User: The target is a bacterial protein-tyrosine-phosphatase.

Target sequence: MTQKLLFVCLGNICRSPAAENIMNHLIARAGISDRFICDSAGTGGWHVGAPPDRRMRAAAKERGLDFVGSARQFEAMDLREFDLILAMDRDNYRNILALDPQGKFAHKVKMMCDYCETYPDKEVPDPYYGGADGFNYVIDLLFDACRGLLKSLS

Starting minibinder sequence: SRERRFYLAARASVAEAKAFTRRYATPEDQPYMLEALDEADRFIDELYATRNYPELYEFVYHMKRQVNKRQAEILAQ

This is the structural model for those sequences.
């Protein structure tokens, strides 16, 4: 049975598309791509239609990865359609649950950093307004979190 | 109007953030940070011009929170 995973951040151009692309990379290398469907979305709509951020793509390229995607806004229907929804930070988490006021789908919504194995972070920091090292840090953090996520789903 | 005053204040906030960046961020970080602030200007102008005020308020709220957080980090170094 195919599990549907949704990664959610604010703009859907940095953190959540990175998580989606990293997870797809890990499941492809493990030979289990038919077991998962990964997608990403943003709690804000400002970047709808945009590819992953140029600076994030450059950092990924240094690691041999080509990040792809087209930004979309998180919708209430996503709560029903996906099996697991990963929020990058507490604001994302609250905004997701705001679309589910009766809590029917709250059990599906988890913090991405709960799956970290070596990084101590409780949230994936937003690199958008920062300098170059933030993009590299987020990618490395998300590799750690995605490896832990994959273990938990095995 | 309330919307115009908000818009002008938001533009001023971005201008102040650019000035902060040029003064305090490292040469390596400046182009990254200024790129984001230039994009913020474009989004603010577009949302105001199209009268999408709920999105304008939300965008500026999130932008200011994240910019303030980054500036505090730079000052603590």
């Amino acid at each position: 049975m195919t599990q549907k995973l949704l990664f959610v951040c604010l703009g859907n151009i940095c953190r959540s598309p990175a998580a989606e692309n990293i997870m797809n990379h890990l499941i492809a290398r493990a030979g289990i791509s038919d077991r998962f469907i990964c997608d990403s979305a943003g709690t804000g709509g400002w970047h709808v239609g945009a590819p992953p951020d140029r600076r994030m793509r450059a950092a990924a390229k240094e690691r041999g990865l080509d990040f792809v995607g087209s930004a979309r806004q998180f919708e209430a229907m996503d709560l029903r359609e996906f099996d697991l929804i990963l929020a990058m930070d507490r604001d994302n988490y609250r905004n997701i649950l705001a679309l589910d006021p009766q809590g029917k789908f709250a059990h599906k919504v988890k913090m991405m950093c709960d799956y970290c194995e070596t990084y101590p972070d409780k949230e994936v920091p937003d690199p958008y307004y920062g300098g170059a090292d933030g993009f590299n840090y987020v990618i490395d953090l998300l590799f750690d979190a995605c490896r832990g996520l994959l273990k938990s789903l095995s | 109007s309330r919307e115009r005053r908000f818009y002008l204040a938001a533009r001023a906030s971005v201008a102040e953030a650019k000035a902060f960046t040029r003064r305090y961020a490292t040469p390596e970080d400046q182009p990254y940070m200024l790129e984001a602030l230039d994009e913020a200007d474009r989004f603010i102008d577009e949302l105001y011009a199209t009268r999408n005020y709920p999105e304008l308020y939300e965008f500026v709220y999130h932008m200011k929170r994240q910019v303030n957080k980054r500036q505090a980090e730079i000052l603590a170094q």

Model: All structures and binding outcomes discussed here are computed predictions, not measurements.

User: What does A36Q do in the binder's second helix?

Model: It is predicted to be strongly deleterious. Binder Ala36 rests against the target's Tyr128 and Tyr129, and with glutamine there the binder cannot be placed reliably. A longer, polar side chain probably does not fit where a methyl group meets these two loop residues. The starting design remains the template.

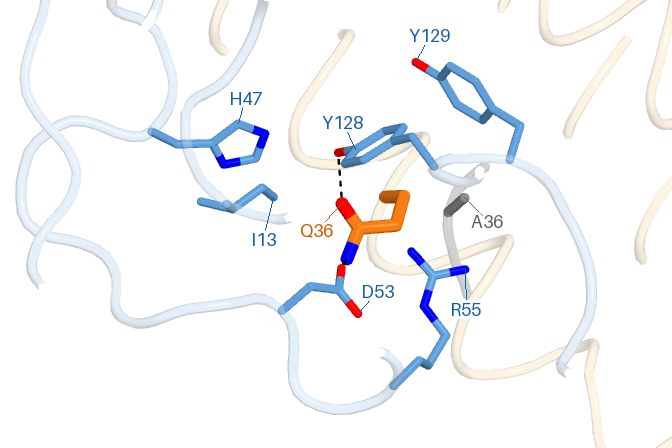
A36Q, with the old side chain in gray, the new one in orange, and target residues including Arg55, Tyr128 and Tyr129 in blue. The close-ups each come from a single predicted structure, whose polar contacts are dashed; the description keeps to bonds found in a majority of the models.

User: And E35Q, next door?

Model: Predicted binding is essentially unchanged. Binder Glu35 forms a salt bridge with target Arg54 and leans on target Arg55. Glutamine touches both and hydrogen-bonds to Arg54, which suggests that a neutral partner can stand in for the charged one. The template keeps Glu35.

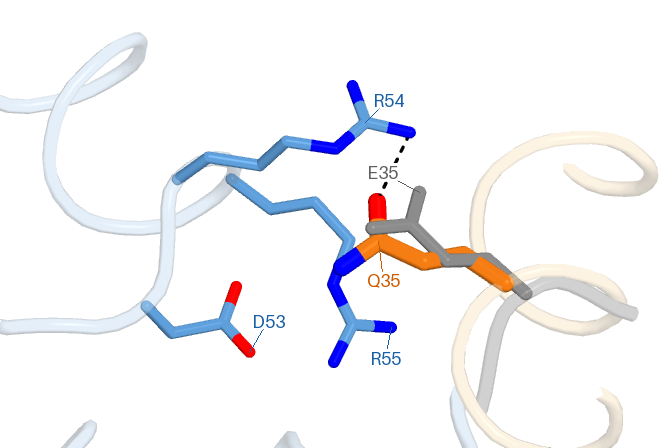
E35Q beside target Asp53, Arg54 and Arg55.

User: How does F59M fare, in the third helix?

Model: It comes out far ahead in the prediction. Both phenylalanine and methionine lie against target Trp46, but binder Leu47 now reaches that tryptophan too, and binder Glu55 hydrogen-bonds to the backbone of target Gly45. Flexible methionine may mold to the indole better than a rigid ring, letting its neighbors settle onto the loop. This variant becomes the template.

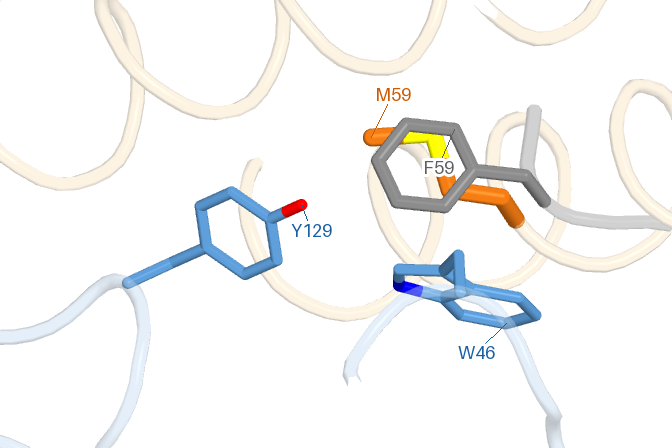
F59M with target Trp46 and Tyr129.

User: What about A36M?

Model: This is a much poorer predicted binder. Alanine's fit against target Tyr128 and Tyr129 gives way to a complex with no dependable arrangement. Since methionine is nonpolar, size looks like the problem it shares with glutamine. Binder Ala36 stays.

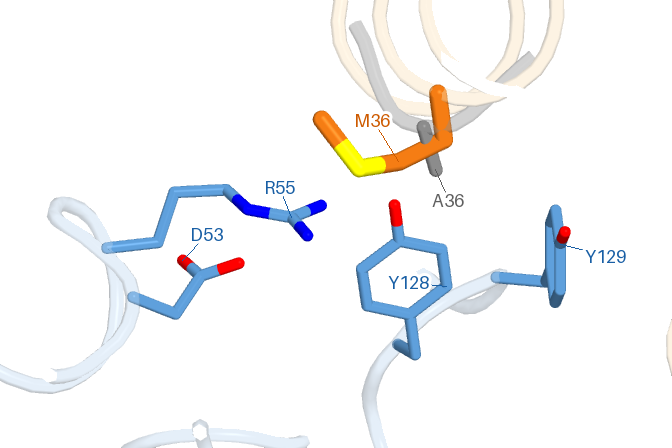
A36M among target Asp53, Arg55, Tyr128 and Tyr129.

User: What happens with M59Y?

Model: Predicted binding is sharply reduced. Tyrosine still touches target Trp46 and adds a hydrogen bond to target Tyr129, but binder Leu47 loses target Trp46 and binder Glu55 loses target Gly45. Like phenylalanine, it may be too bulky and stiff for close packing here. The template retains Met59.

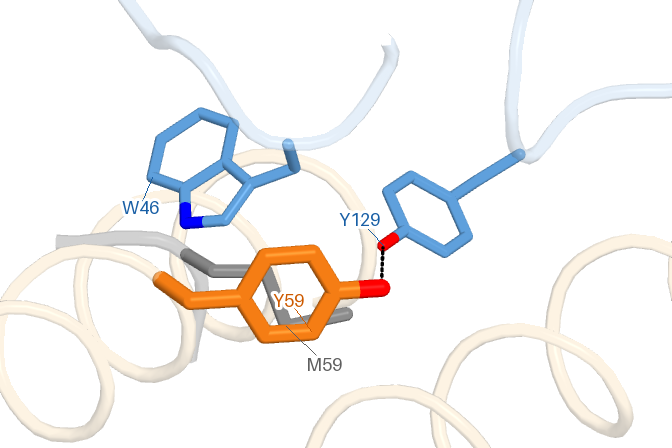
M59Y near target Trp46 and Tyr129.

User: And Y32Q+A36N, both in the second helix?

Model: The pair is predicted to be very harmful. In the template, binder Tyr32 nestles against target Arg55, Gly131, Ala132 and Phe135, while binder Ala36 meets target Tyr128 and Tyr129. The variant has no trustworthy bound position. Loss of the aromatic surface and crowding by asparagine are both plausible causes, but they cannot be separated. Neither replacement is kept.

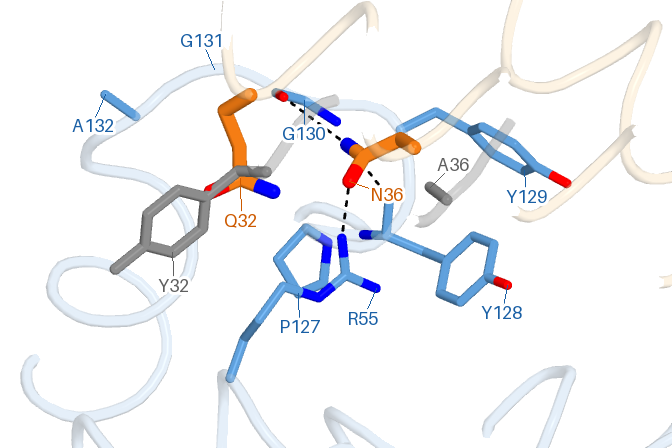
Y32Q+A36N with target Arg55 and the stretch from Pro127 to Ala132.

User: How does D29E compare?

Model: It comes out far behind in the prediction. Binder Asp29, early in the second helix, touches target Gly131 and hydrogen-bonds to the backbone of target Ala132. Glutamate loses both contacts and sits near the negative charge of target Asp133. One extra methylene apparently carries the carboxylate out of position, so the template keeps aspartate.

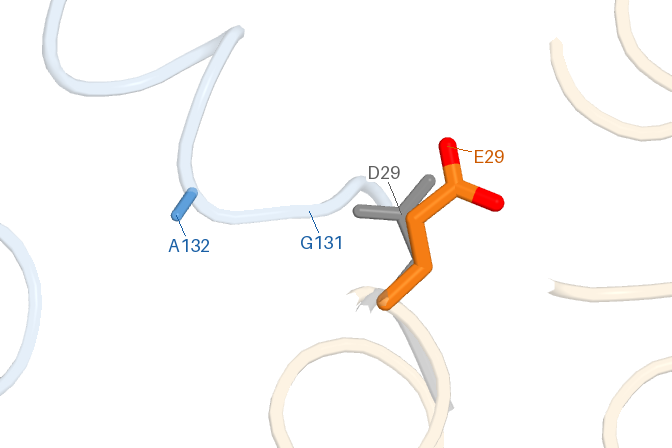
D29E next to target Gly131 and Ala132.

User: What is the effect of Y32D?

Model: It is predicted to be highly deleterious. Aspartate gains a salt bridge with target Arg54 and still touches Arg55, but gives up tyrosine's backbone hydrogen bond with Arg55 and its contacts with target Gly131, Ala132 and Phe135. Binder Asp29 also loses its hydrogen bond. An ion pair seems a poor exchange for a broad packing surface, and binder Tyr32 stays.

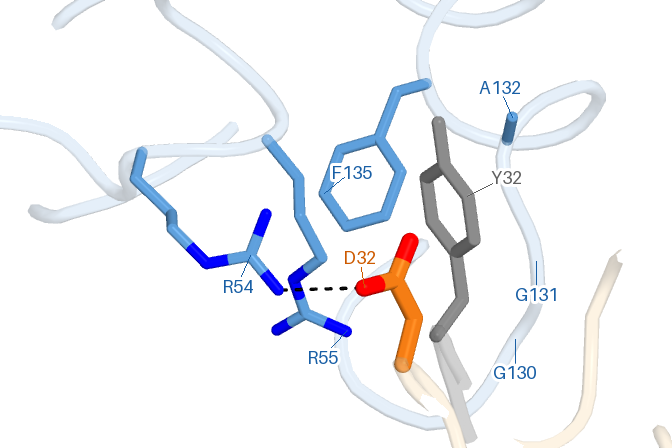
Y32D with target residues including Arg54, Arg55, Ala132 and Phe135.

User: What does E28R+Q66R do?

Model: Predicted binding is improved. In the binder loop before the second helix, Glu28 lies close to the similarly charged target Asp133, whereas Arg28 forms a salt bridge with it. In the third helix, binder Gln66 touches target Tyr129; Arg66 keeps that contact, reaches target Leu10 and Tyr128, and pairs with target Asp126. Both arginines complement acidic residues, so either or both could account for the gain. Both enter the template.

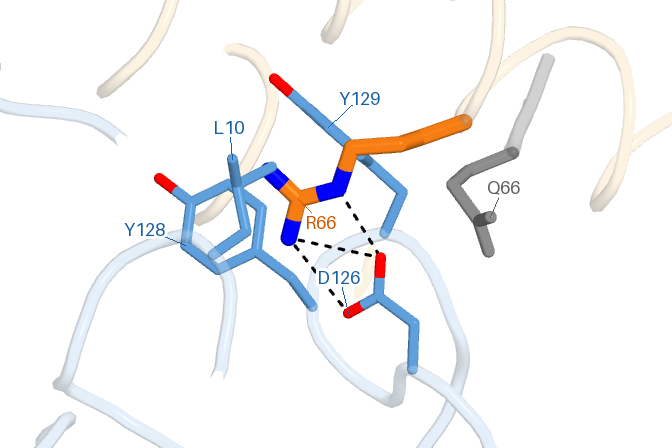
Q66R among target Leu10, Asp126, Tyr128 and Tyr129.

User: And E55M, in the binder's third helix?

Model: It is predicted to be beneficial. Binder Glu55 lies against target Gly45 and Trp46 and, in this template, hydrogen-bonds to the Trp46 backbone. Methionine drops that bond but still touches both residues. A nonpolar side chain may suit the tryptophan's surroundings better than a carboxylate, which is costly to pull out of water. Met55 joins the template.

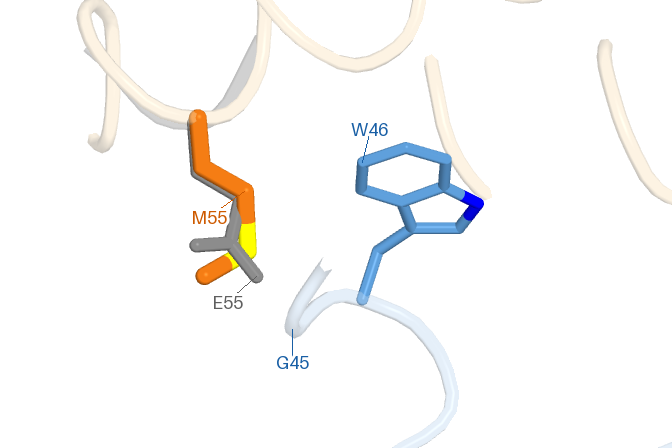
E55M beside target Gly45 and Trp46.

User: How does E35Q behave on this template?

Model: It is predicted to be neutral here too. The salt bridge with target Arg54 again becomes a hydrogen bond, and contact with target Arg55 persists. The charge appears dispensable, but with no gain the template keeps Glu35.

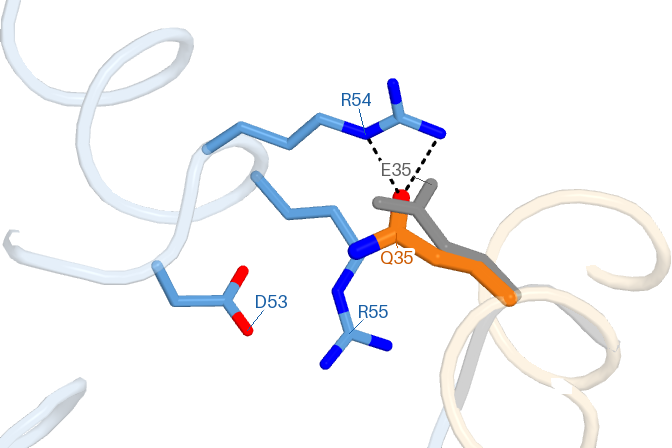
E35Q with target Asp53, Arg54 and Arg55.

User: What about E35N?

Model: That variant is a poorer predicted binder. Asparagine only grazes target Arg54 and Arg55, both of which glutamate engages. It has the same amide as glutamine on a shorter stalk, so reach seems to matter more than charge here. The template is unchanged.

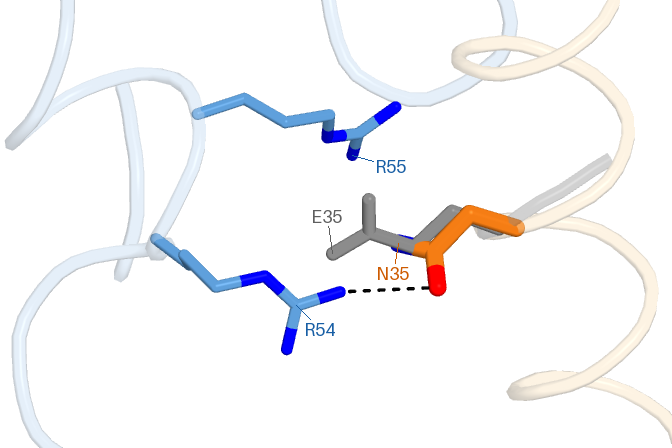
E35N near target Arg54 and Arg55.

User: How does A36L fare?

Model: Predicted binding is greatly reduced. Leucine keeps alanine's contacts with target Tyr128 and Tyr129 and adds target Arg55. However, binder Tyr32 loses its backbone hydrogen bond with Arg55 and its contact with target Gly131, and binder Met33 leaves target Gly130. The larger side chain probably wedges the helix away from the loop. The template keeps Ala36.

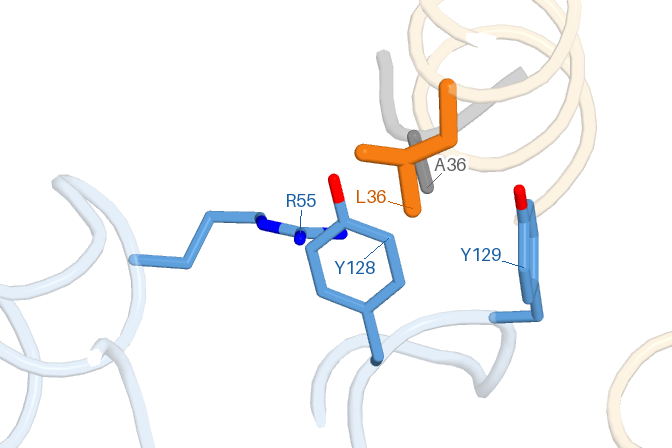
A36L with target Arg55, Tyr128 and Tyr129.

User: And A36V+F43L, along the same helix?

Model: The pair comes out behind in the prediction. Valine still meets target Tyr128 and Tyr129, while leucine hardly reaches target Trp46 and His47, which binder Phe43 covers. The cost could come from added bulk at one position, lost aromatic contact at the other, or both. Neither replacement carries forward.

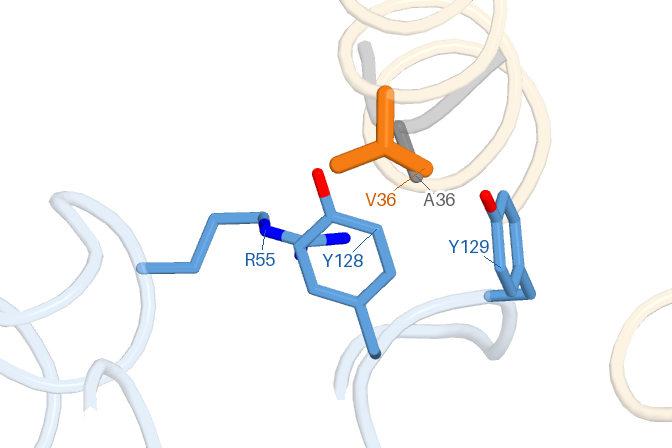
A36V beside target Arg55, Tyr128 and Tyr129.

User: What happens with E39D+H62Q?

Model: Together they are predicted to be harmless. Binder Glu39, in the second helix, hydrogen-bonds to target Tyr128 but sits near acidic target Asp53. Aspartate loses both the bond and the repulsion, which might cancel out. In the third helix, glutamine lies against target Leu10 and Trp46 as binder His62 does. The template stays as it is.

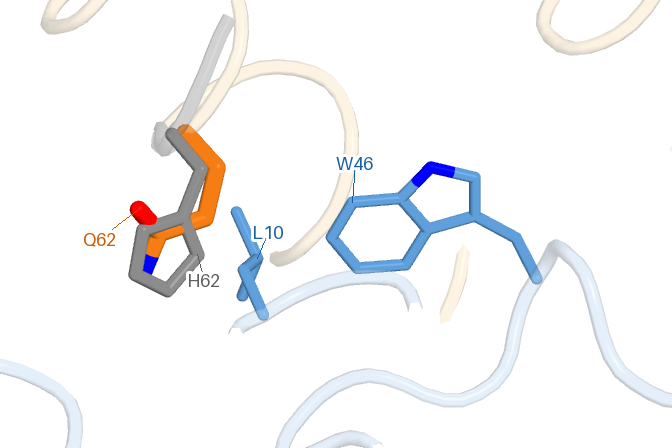
H62Q with target Leu10 and Trp46.

User: How does Y32M+E39M compare?

Model: It is a far poorer predicted binder. Binder Met32 keeps the same partners as tyrosine, while Met39 loses glutamate's hydrogen bond and merely brushes target His47 and Tyr128. Elsewhere, binder Asp29 loses its bond to target Ala132, and binder Met63 parts from target Tyr129. The interface may shift, though the contacts do not clearly explain so large a drop or show which replacement causes it. Neither is kept.

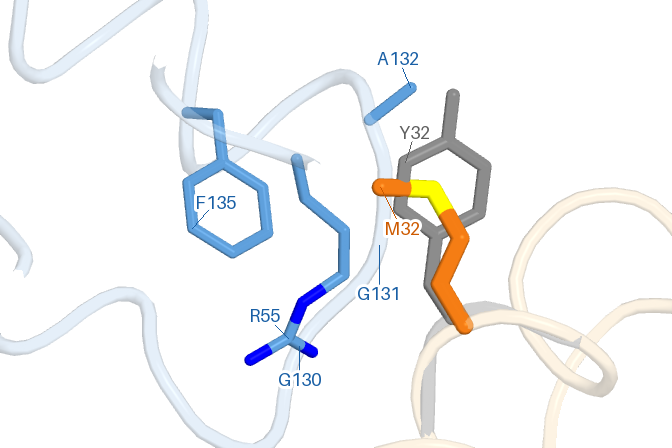
Y32M among target Arg55, Gly130, Gly131, Ala132 and Phe135.

User: What does R65K do in the third helix?

Model: Predicted binding is about the same. Lysine preserves arginine's salt bridge with target Asp91, although it also sits near positively charged target Arg94. Either basic side chain seems adequate, and the template retains Arg65.

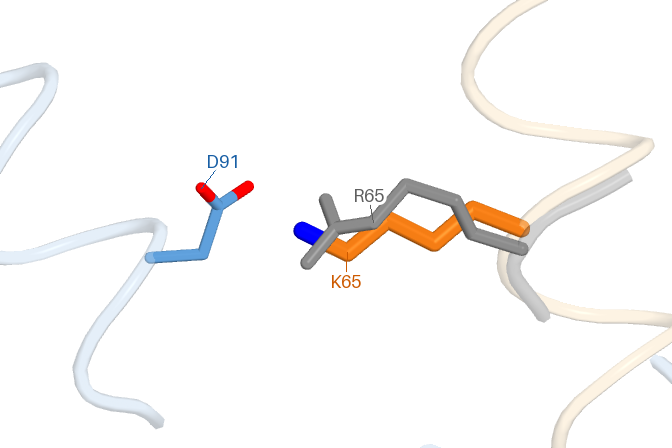
R65K next to target Asp91.

User: And R66I?

Model: It is predicted to be harmful. Isoleucine touches target Asp126 and Tyr129, but lacks arginine's salt bridge with Asp126 and its contacts with target Leu10 and Tyr128. This suggests that length and positive charge are useful here, without settling how much binder Arg28 contributes to the earlier paired gain. Arg66 stays in the template.

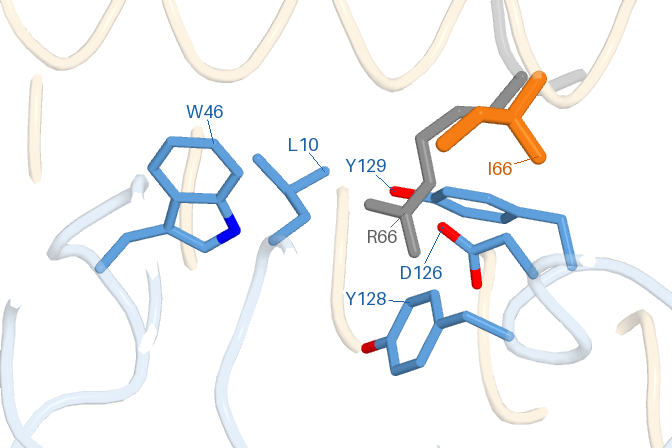
R66I with target Leu10, Trp46, Asp126, Tyr128 and Tyr129.

User: What about E39D alone?

Model: It is predicted to be neutral. Aspartate again gives up the hydrogen bond to target Tyr128 while escaping the like charge of target Asp53. Since E39D makes little difference with or without H62Q, that replacement is probably tolerated too. The template keeps Glu39.

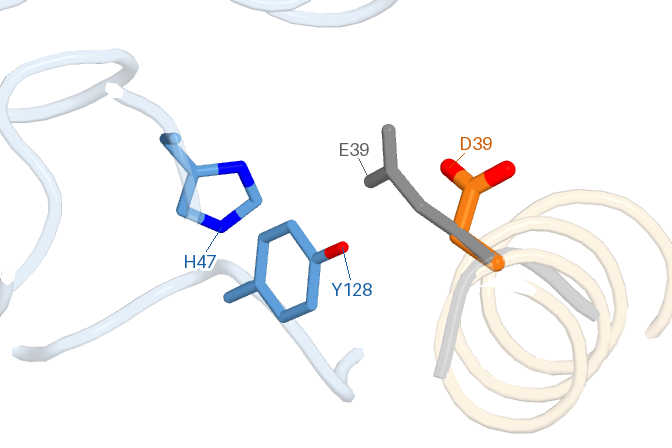
E39D near target His47 and Tyr128.

User: Which design is best overall?

Model: The template carrying E28R+E55M+F59M+Q66R. It is a far better predicted binder than the starting design, and its interface is modelled with confidence.

Its sequence: SRERRFYLAARASVAEAKAFTRRYATPRDQPYMLEALDEADRFIDELYATRNYPMLYEMVYHMKRRVNKRQAEILAQ

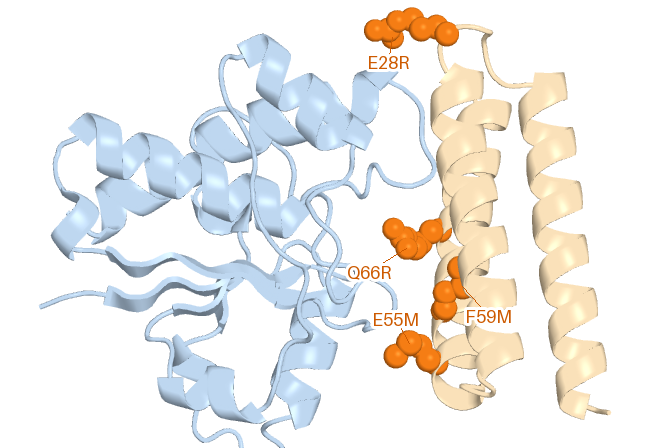
The whole final complex, with the target in pale blue, the binder in pale orange, and side chains that differ from the start as orange spheres.

User: What does this target want from a binder?

Model: The predictions favor a close fit to two target loops, one around Trp46 and the other running from Asp126 to Gly131.

Along the latter loop and its neighbors, they favor a short Asp29 on the binder to reach the target backbone, an aromatic Tyr32 for broad packing, and a small Ala36 against the target's tyrosines. Binder Met33, Leu37, Met63, Val67 and Arg70 also line this loop, but no variant tests them.

Around target Trp46, flexible nonpolar methionines are favored at binder positions 55 and 59. Binder Phe43 may help as well, though its effect is never isolated.

Arginines at binder positions 28 and 66 are favored as a pair, facing target Asp133 and Asp126. Other binder positions allow some choice: arginine or lysine at 65, glutamate or glutamine at 35, either acid at 39, and probably histidine or glutamine at 62.

In the binder, the predictions argue against enlarging Ala36, lengthening Asp29, shortening Glu35, removing the ring of Tyr32, trading Arg66 for isoleucine, or placing phenylalanine or tyrosine at position 59. They also disfavor a new hydrogen bond or salt bridge that comes at the expense of the surrounding packing.